# Tuning a nanobody against a DUF6894 family protein

The target is a DUF6894 family protein, or possibly one domain of it, from the Sinorhizobium/Ensifer group: MRRYLFNIYAAGVVSRDEVGRKYPSDGPAVAYGQRIVDELTKDDDYRDAVIDVITASGRLVARLISSEAPLVYHVGQPTRQVSLH

The starting binder is a nanobody (VHH) of 122 residues: EVQLVESGGGVVQPGGSLRLSCAASGFFFRIAPMYWYRQAAGIERELIASIKLDDDTNYVDSVKGRFTISRDNSENTMYLQMNSLRAEDTGLYYCARPRSVFSSDTEDVAYWGQGTLVTVSS

The predicted pose of the binder on its target:
Amino acid sequence: MRRYLFNIYAAGVVSRDEVGRKYPSDGPAVAYGQRIVDELTKDDDYRDAVIDVITASGRLVARLISSEAPLVYHVGQPTRQVSLH
Amino acid sequence: EVQLVESGGGVVQPGGSLRLSCAASGFFFRIAPMYWYRQAAGIERELIASIKLDDDTNYVDSVKGRFTISRDNSENTMYLQMNSLRAEDTGLYYCARPRSVFSSDTEDVAYWGQGTLVTVSS
């Protein structure tokens, strides 16, 4: 089991996770972070929220935005649009 | 700062109903796990209901089928609908939240409201 931290960047502020959660690997931790950002961004005030999933040792595992974010096409592929303050 | 304020307690006859409210502020309410506890005279507080992401709810056996936890994310308010009340439901009812909104299933509660009194008497 490894400890993961979930930092929120929303509405121009940073909320740092000081406790974290334990998962056997990166996959489950990212899945949890995705559930959180998807729920948070249902609030229009936080539509641009970003969550960083980080190991306790400081390794950035993923930077997550809403799975419902608008699609923006680049050459040959759609991408999700990210907006940060 | 985290604030939790309960309301809706009162005196009710056995078989009656009450709806408790918990007004919350100072945190990302929508993503936070939230709890109802109660405390009868002479005993420690006990967890009776929880609500987590996607309305993932759990209840202790003594209230299942009678109590319903819910929340309104637009009003930052959690509710406890209490039906078929019994004398043993008498006590102070507290809303609570764990120390981290990224809680695990076993984390400690760190934030409490002041409590609202429910009295069930004939």

Residues are numbered sequentially along each chain, not by an antibody scheme. Nothing here has been tested at the bench: the structures and all changes in binding are computed predictions.

The site on the target combines a helical surface (Tyr32, Arg35, Ile36, Glu39, Leu40, Lys42), strand residues (Phe6, Ile8, Ala10, Val13, Ser15, Arg21) and loop residues (Asp17, Val19, Asp43, Tyr46). The nanobody meets it with all three of its binding loops, or CDRs. At the start, CDR1 contributes Phe28, Arg30 and Ile31, CDR2 contributes Leu53 and Asp54, and CDR3 contributes Ser100 and Phe102.

Each mutant is built from the current lead, meaning the best design so far, and compared with it. Every swap is in the binder.

## 1. Phe102Thr

What happens when an aromatic ring in CDR3 gives way to a small, polar threonine?

Result: The swap is a predicted gain, and this mutant becomes the current lead. Phe102 rests against the target's Phe6, Ile8 and Asp17. Threonine keeps the Phe6 contact, hydrogen bonds to Asp17 and adds a backbone hydrogen bond to Tyr32. Elsewhere, the binder's Phe28 picks up target Ser15. A hydroxyl probably suits the carboxylate of Asp17 better than a nonpolar ring does.

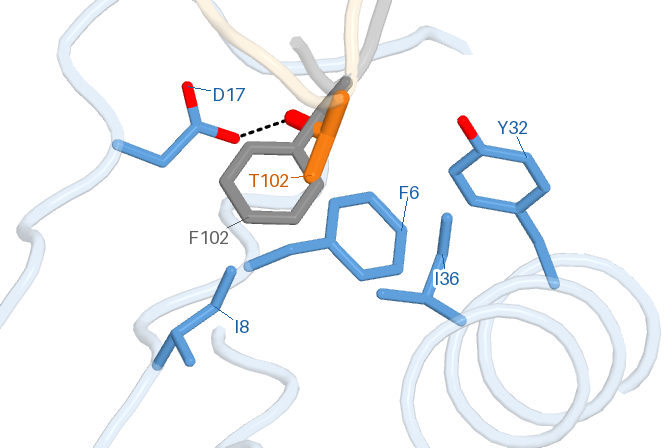
Phe102Thr, with the old side chain in gray, the new one in orange, and target residues Phe6, Ile8, Asp17, Tyr32 and Ile36 in blue. In every panel, a dashed line is a polar contact in that particular model; only those that persist from model to model count as bonds in the text.

## 2. Thr102Gly

What if the same position has no side chain at all?

Result: This mutant is predicted to bind far more weakly. Threonine's contacts with target Phe6, Asp17 and Tyr32 all vanish, and glycine finds no lasting replacement. Since even the backbone hydrogen bond goes, glycine's flexibility may be unsettling the loop too.

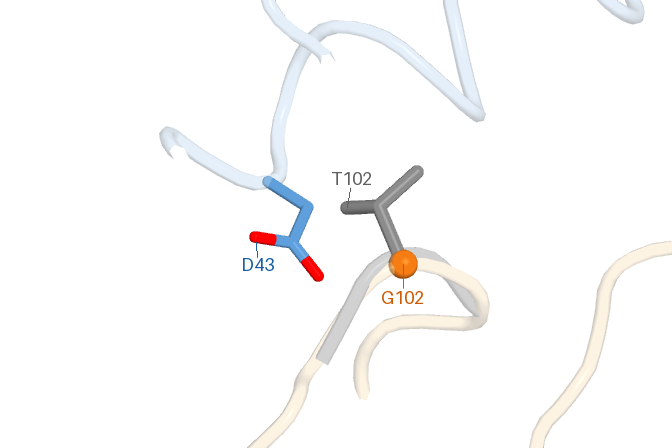
Thr102Gly, with the old binder overlaid on the new pose and target Asp43 drawn.

## 3. Asp54Ile

How does a hydrophobic isoleucine compare with this CDR2 aspartate?

Result: It is expected to reduce affinity. Asp54 forms a salt bridge with target Arg35 while sitting near another negative charge, target Glu39. Isoleucine only grazes the two. Losing the bridge apparently costs more than removing the repulsion saves.

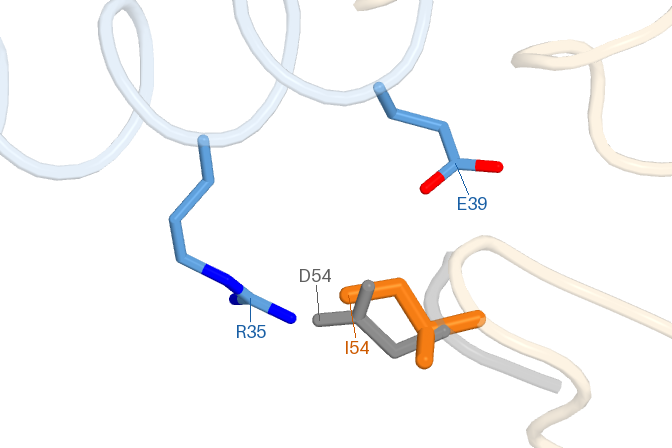
Asp54Ile beside target residues Arg35 and Glu39.

## 4. Thr102Leu

Back in CDR3, what does leucine do in threonine's place?

Result: The swap is predicted to weaken binding. Leucine lies against target Phe6, Ile8 and Asp17, much as phenylalanine does, and keeps the backbone hydrogen bond to Tyr32. However, Asp17 loses its hydrogen bonds to both position 102 and the binder's Ser100, and the binder's Phe28 parts from target Ser15. Threonine thus outperforms two larger hydrophobic residues and glycine, which points to its hydroxyl as the useful feature.

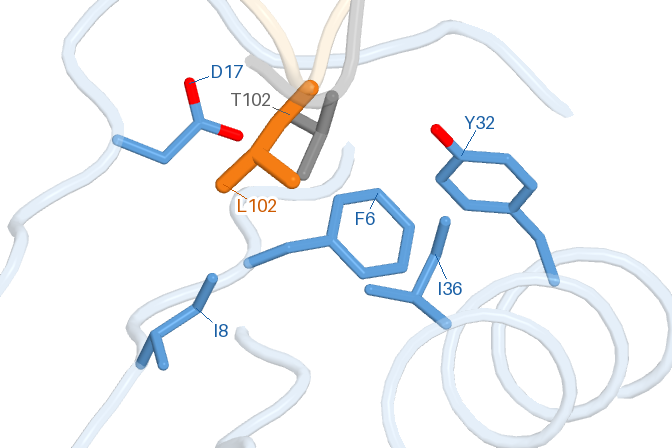
Thr102Leu among target residues Phe6, Ile8, Asp17, Tyr32 and Ile36.

## 5. Arg30Lys

What comes of trading one positive residue for another in CDR1?

Result: The predicted loss is large. Arg30 lies along target Glu39, Leu40 and Lys42 and makes a salt bridge with Glu39. Lysine still touches Glu39 and Leu40, but it hydrogen bonds to the backbone of Glu39, giving up the bridge and the Lys42 contact. Charge alone seems insufficient here, and arginine's longer reach and broad guanidinium group may be what allow the pairing.

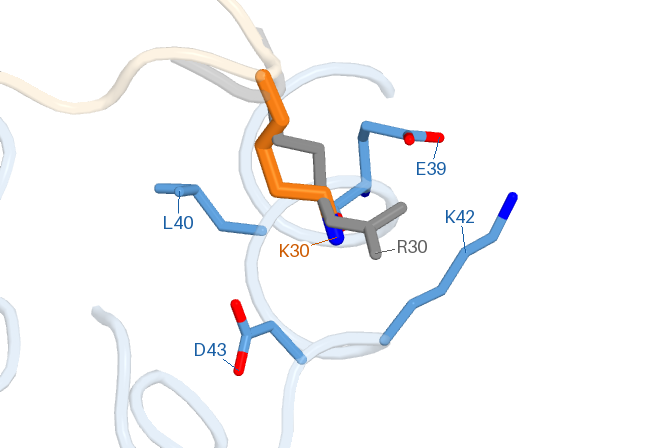
Arg30Lys with target residues Glu39, Leu40, Lys42 and Asp43.

## 6. Phe28Val and Asp54Lys

How does a smaller CDR1 side chain combine with a charge reversal in CDR2?

Result: The pair is expected to reduce affinity sharply. Phe28 spans target Ile8, Ala10, Ser15, Leu40 and Tyr46. Valine keeps the last two and finds target Leu84, but misses the three strand residues. Lys54 loses the salt bridge to target Arg35, whose charge it now shares, and settles on no other partner. Either swap could hurt, and this mutant cannot divide the blame.

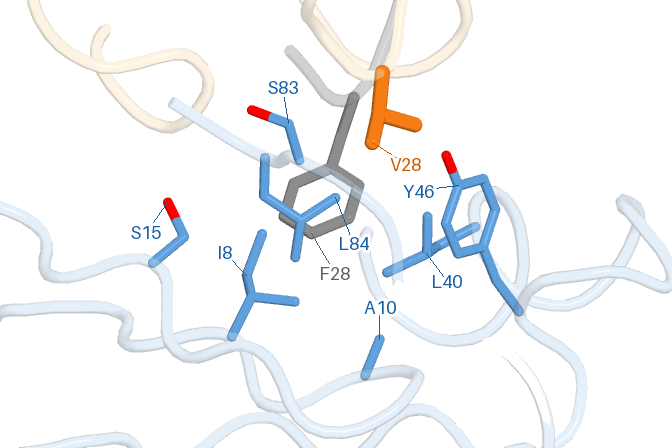
Phe28Val with target residues including Ile8, Ala10, Ser15, Leu40, Tyr46 and Leu84.

## 7. Phe28Ile

What if position 28 changes alone, this time to isoleucine?

Result: The mutant is predicted to bind more weakly. Like valine, isoleucine holds on to target Leu40 and Tyr46 but loses Ile8, Ala10 and Ser15. It is thoroughly hydrophobic, so the likely shortfall is shape: a flat ring covers a wider patch than a compact, branched chain.

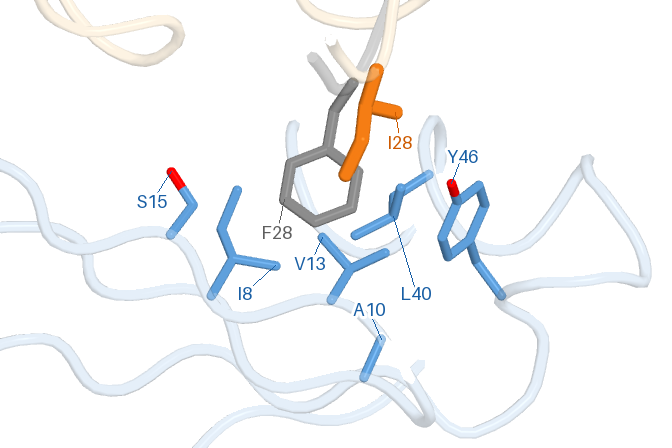
Phe28Ile with target residues Ile8, Ala10, Val13, Ser15, Leu40 and Tyr46.

## 8. Ile31Ser

How does a small polar residue fare at this CDR1 position?

Result: Serine brings a large predicted loss. Ile31 nestles against Ile36, Glu39 and Leu40 on the target helix, whereas serine reaches only Leu40. The swap probably leaves a hydrophobic surface poorly covered, and unlike the hydroxyl at position 102, this one gains no hydrogen bond to the target.

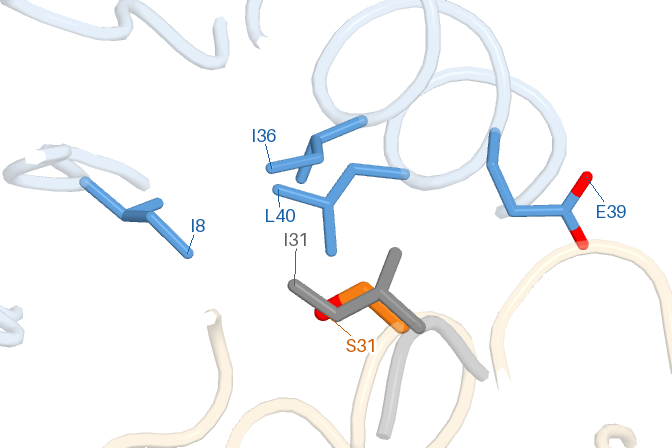
Ile31Ser near target residues Ile8, Ile36, Glu39 and Leu40.

## 9. Leu53Tyr and Thr102Gly

What happens when a tyrosine in CDR2 accompanies a glycine in CDR3?

Result: Together they are predicted to weaken binding greatly. Leu53 touches target Arg35, Ile36 and Glu39, and tyrosine keeps only the last two. Next door, the binder's Asp54 loses both its bridge to Arg35 and its closeness to Glu39. Gly102 gives up threonine's contacts and merely brushes target Arg21 and Tyr32. Because Thr102Gly is very costly alone, the tyrosine's own effect remains uncertain.

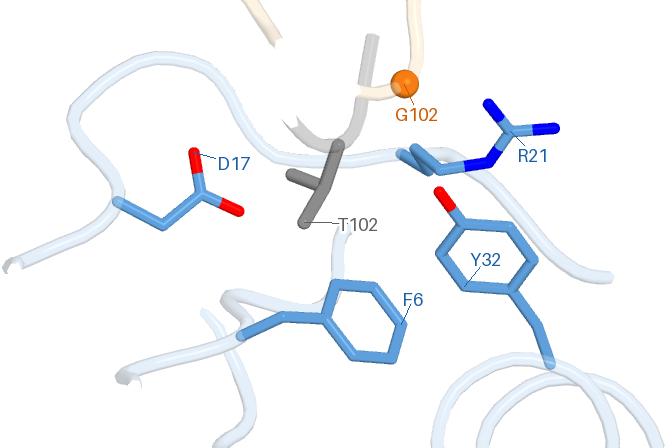
Thr102Gly with target residues Phe6, Asp17, Arg21 and Tyr32.

## 10. Arg30Asp

What does reversing the charge at CDR1 position 30 do?

Result: This mutant is predicted to bind much more weakly. Arginine's salt bridge to target Glu39 disappears, along with its packing against Glu39, Leu40 and Lys42. The short aspartate ends up near target Asp43, where the two negative charges presumably repel.

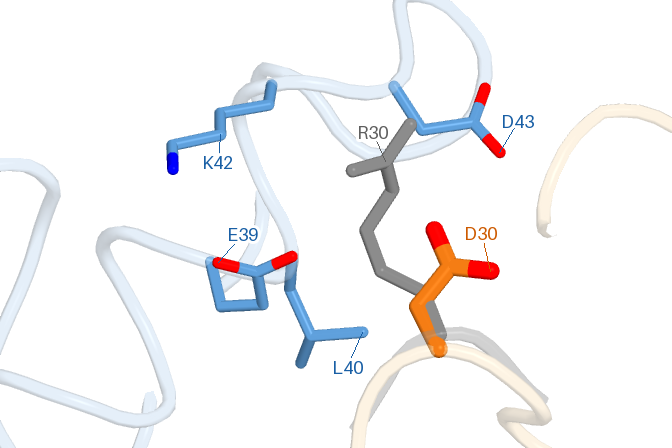
Arg30Asp beside target residues Glu39, Leu40, Lys42 and Asp43.

## 11. Asp54Glu and Ser104Asp

How about a longer acid in CDR2 together with a new acid in CDR3?

Result: The pair is expected to enhance affinity, and both swaps join Phe102Thr in the current lead. Glu54 preserves the salt bridge to target Arg35 but no longer sits close to target Glu39. Ser104 hardly reaches target Arg21, while Asp104 forms a salt bridge with it. Less repulsion and a new attraction are both plausible benefits, but neither swap is tested alone.

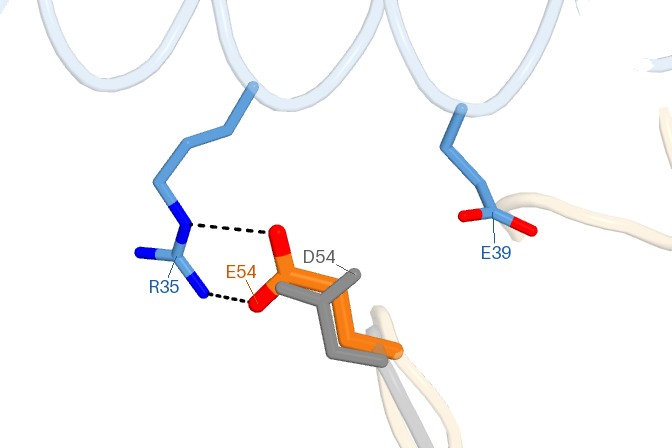
Asp54Glu with target residues Arg35 and Glu39.

## 12. Thr106Pro

What is the effect of a proline farther along CDR3?

Result: Predicted binding is essentially unchanged, so the current lead keeps Thr106. Neither residue has a lasting contact with the target. Proline restricts the backbone, but the loop appears to tolerate that without profiting from it.

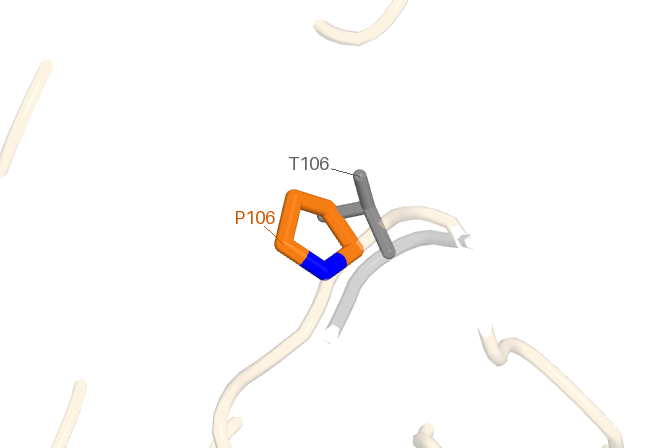
Thr106Pro, with no target residue close enough to draw.

## 13. Arg30Asp

How does this charge reversal play out now that the binder carries Glu54 and Asp104?

Result: Once again there is a large predicted loss. In the current lead, Arg30 rests on target Glu39 and Lys42 and bridges to Glu39. Aspartate exchanges all that for a spot near the like-charged target Asp43. The salt bridges from the other loops evidently cannot compensate.

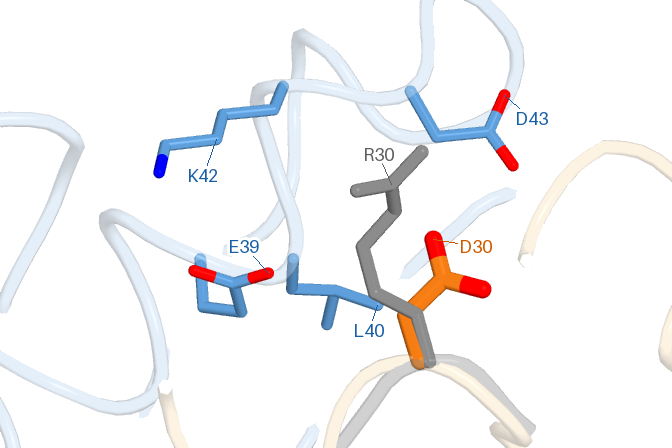
Arg30Asp shown with target residues Glu39, Leu40, Lys42 and Asp43.

## 14. Lys52Leu and Thr106Pro

What if a CDR2 lysine becomes leucine alongside the CDR3 proline swap?

Result: Expected affinity stays about level, and neither swap is carried forward. Neither position engages the target steadily before or after, which fits the neutral outcome.

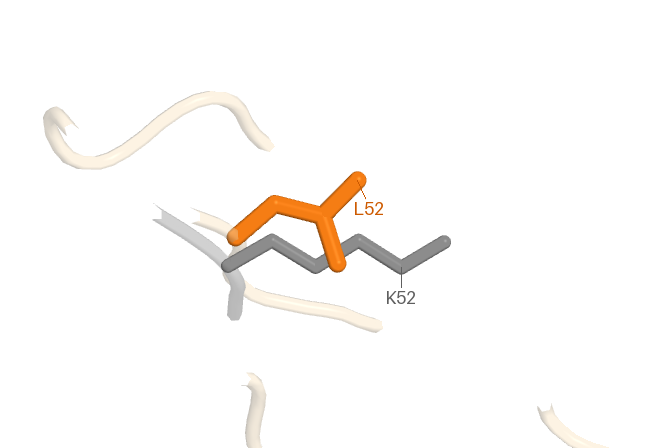
Lys52Leu, with no target residue near enough to appear.

## 15. Pro33Ser

What follows when a proline in CDR1 becomes serine?

Result: The mutant is predicted to bind more tightly and becomes the current lead. Neither proline nor serine holds a contact with the target here, so direct contacts do not explain it. The binder's Thr102 does acquire a backbone hydrogen bond to target Arg21. Removing proline may let the loops settle differently, though that is conjecture.

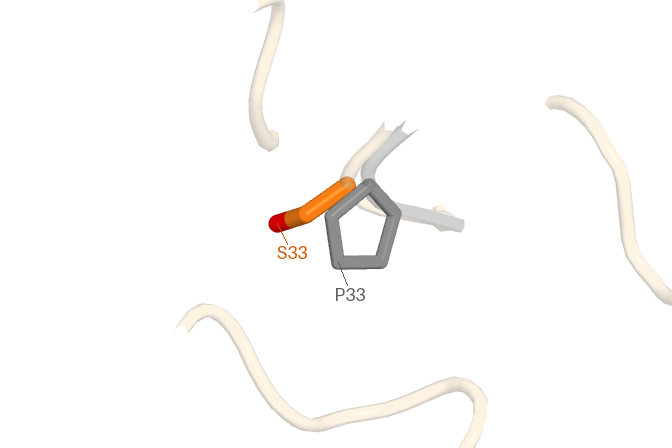
Pro33Ser, with no target residue within drawing distance.

## 16. Ser100Arg and Val101Tyr

How do two larger side chains fare side by side in CDR3?

Result: They are predicted to weaken binding severely, and the current lead stands. Ser100 hydrogen bonds to target Asp17 and touches Val19, while the binder's Val101 just skims target Ile8 and Ser15. The mutant cannot be placed reliably on the target, so its new contacts are unknown. Crowding is one possibility, but neither swap can be singled out.

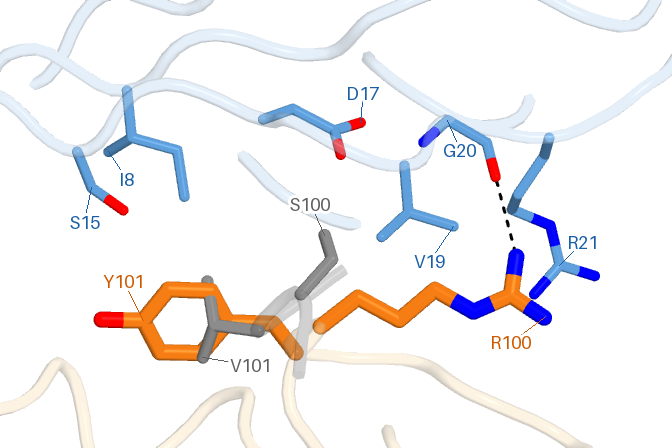
Ser100Arg and Val101Tyr with target residues Ile8, Ser15, Asp17, Val19, Gly20 and Arg21.

## The final design

The best design is mutant 15, which carries Pro33Ser, Asp54Glu, Phe102Thr and Ser104Asp. It is predicted to bind far more tightly than the starting nanobody, and its interface is modelled with confidence.

Its sequence is: EVQLVESGGGVVQPGGSLRLSCAASGFFFRIASMYWYRQAAGIERELIASIKLEDDTNYVDSVKGRFTISRDNSENTMYLQMNSLRAEDTGLYYCARPRSVTSDDTEDVAYWGQGTLVTVSS

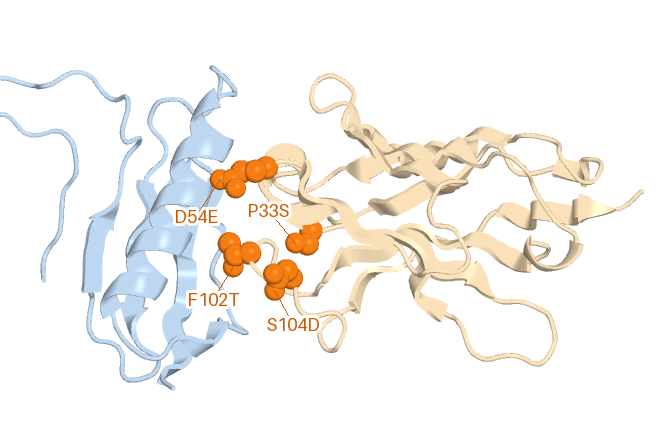
The final complex, with the target in pale blue, the binder in pale orange and the side chains that differ from the start as orange spheres.

## What this target wants from a binder

In CDR1, the predictions favor broad hydrophobic coverage beside a well-placed charge. The ring of Phe28 stretches from the target's strand residues across to Leu40 and Tyr46, Ile31 covers target Ile36 and Leu40, and Arg30 pairs with target Glu39. Serine is preferred to proline at position 33, apparently for indirect reasons.

In CDR2, the favored design lays Leu53 against the target helix and offers target Arg35 an acid at position 54. A second acid, Asp104 in CDR3, meets target Arg21, although Glu54 and Asp104 are supported as an improvement only jointly.

Elsewhere in CDR3, the predictions favor small hydroxyl-bearing side chains around target Asp17. Ser100 and Thr102 both hydrogen bond to it, and the threonine also fits against target Phe6 and Ile36. The binder's Arg99 and Asp108 touch target Val19, but no mutant probes them.

The changes to avoid, by these predictions, are smaller side chains at 28 or 31, lysine or aspartate at 30, loss of the acid at 54, glycine or a bulky hydrophobic residue at 102, and arginine at 100 combined with tyrosine at 101.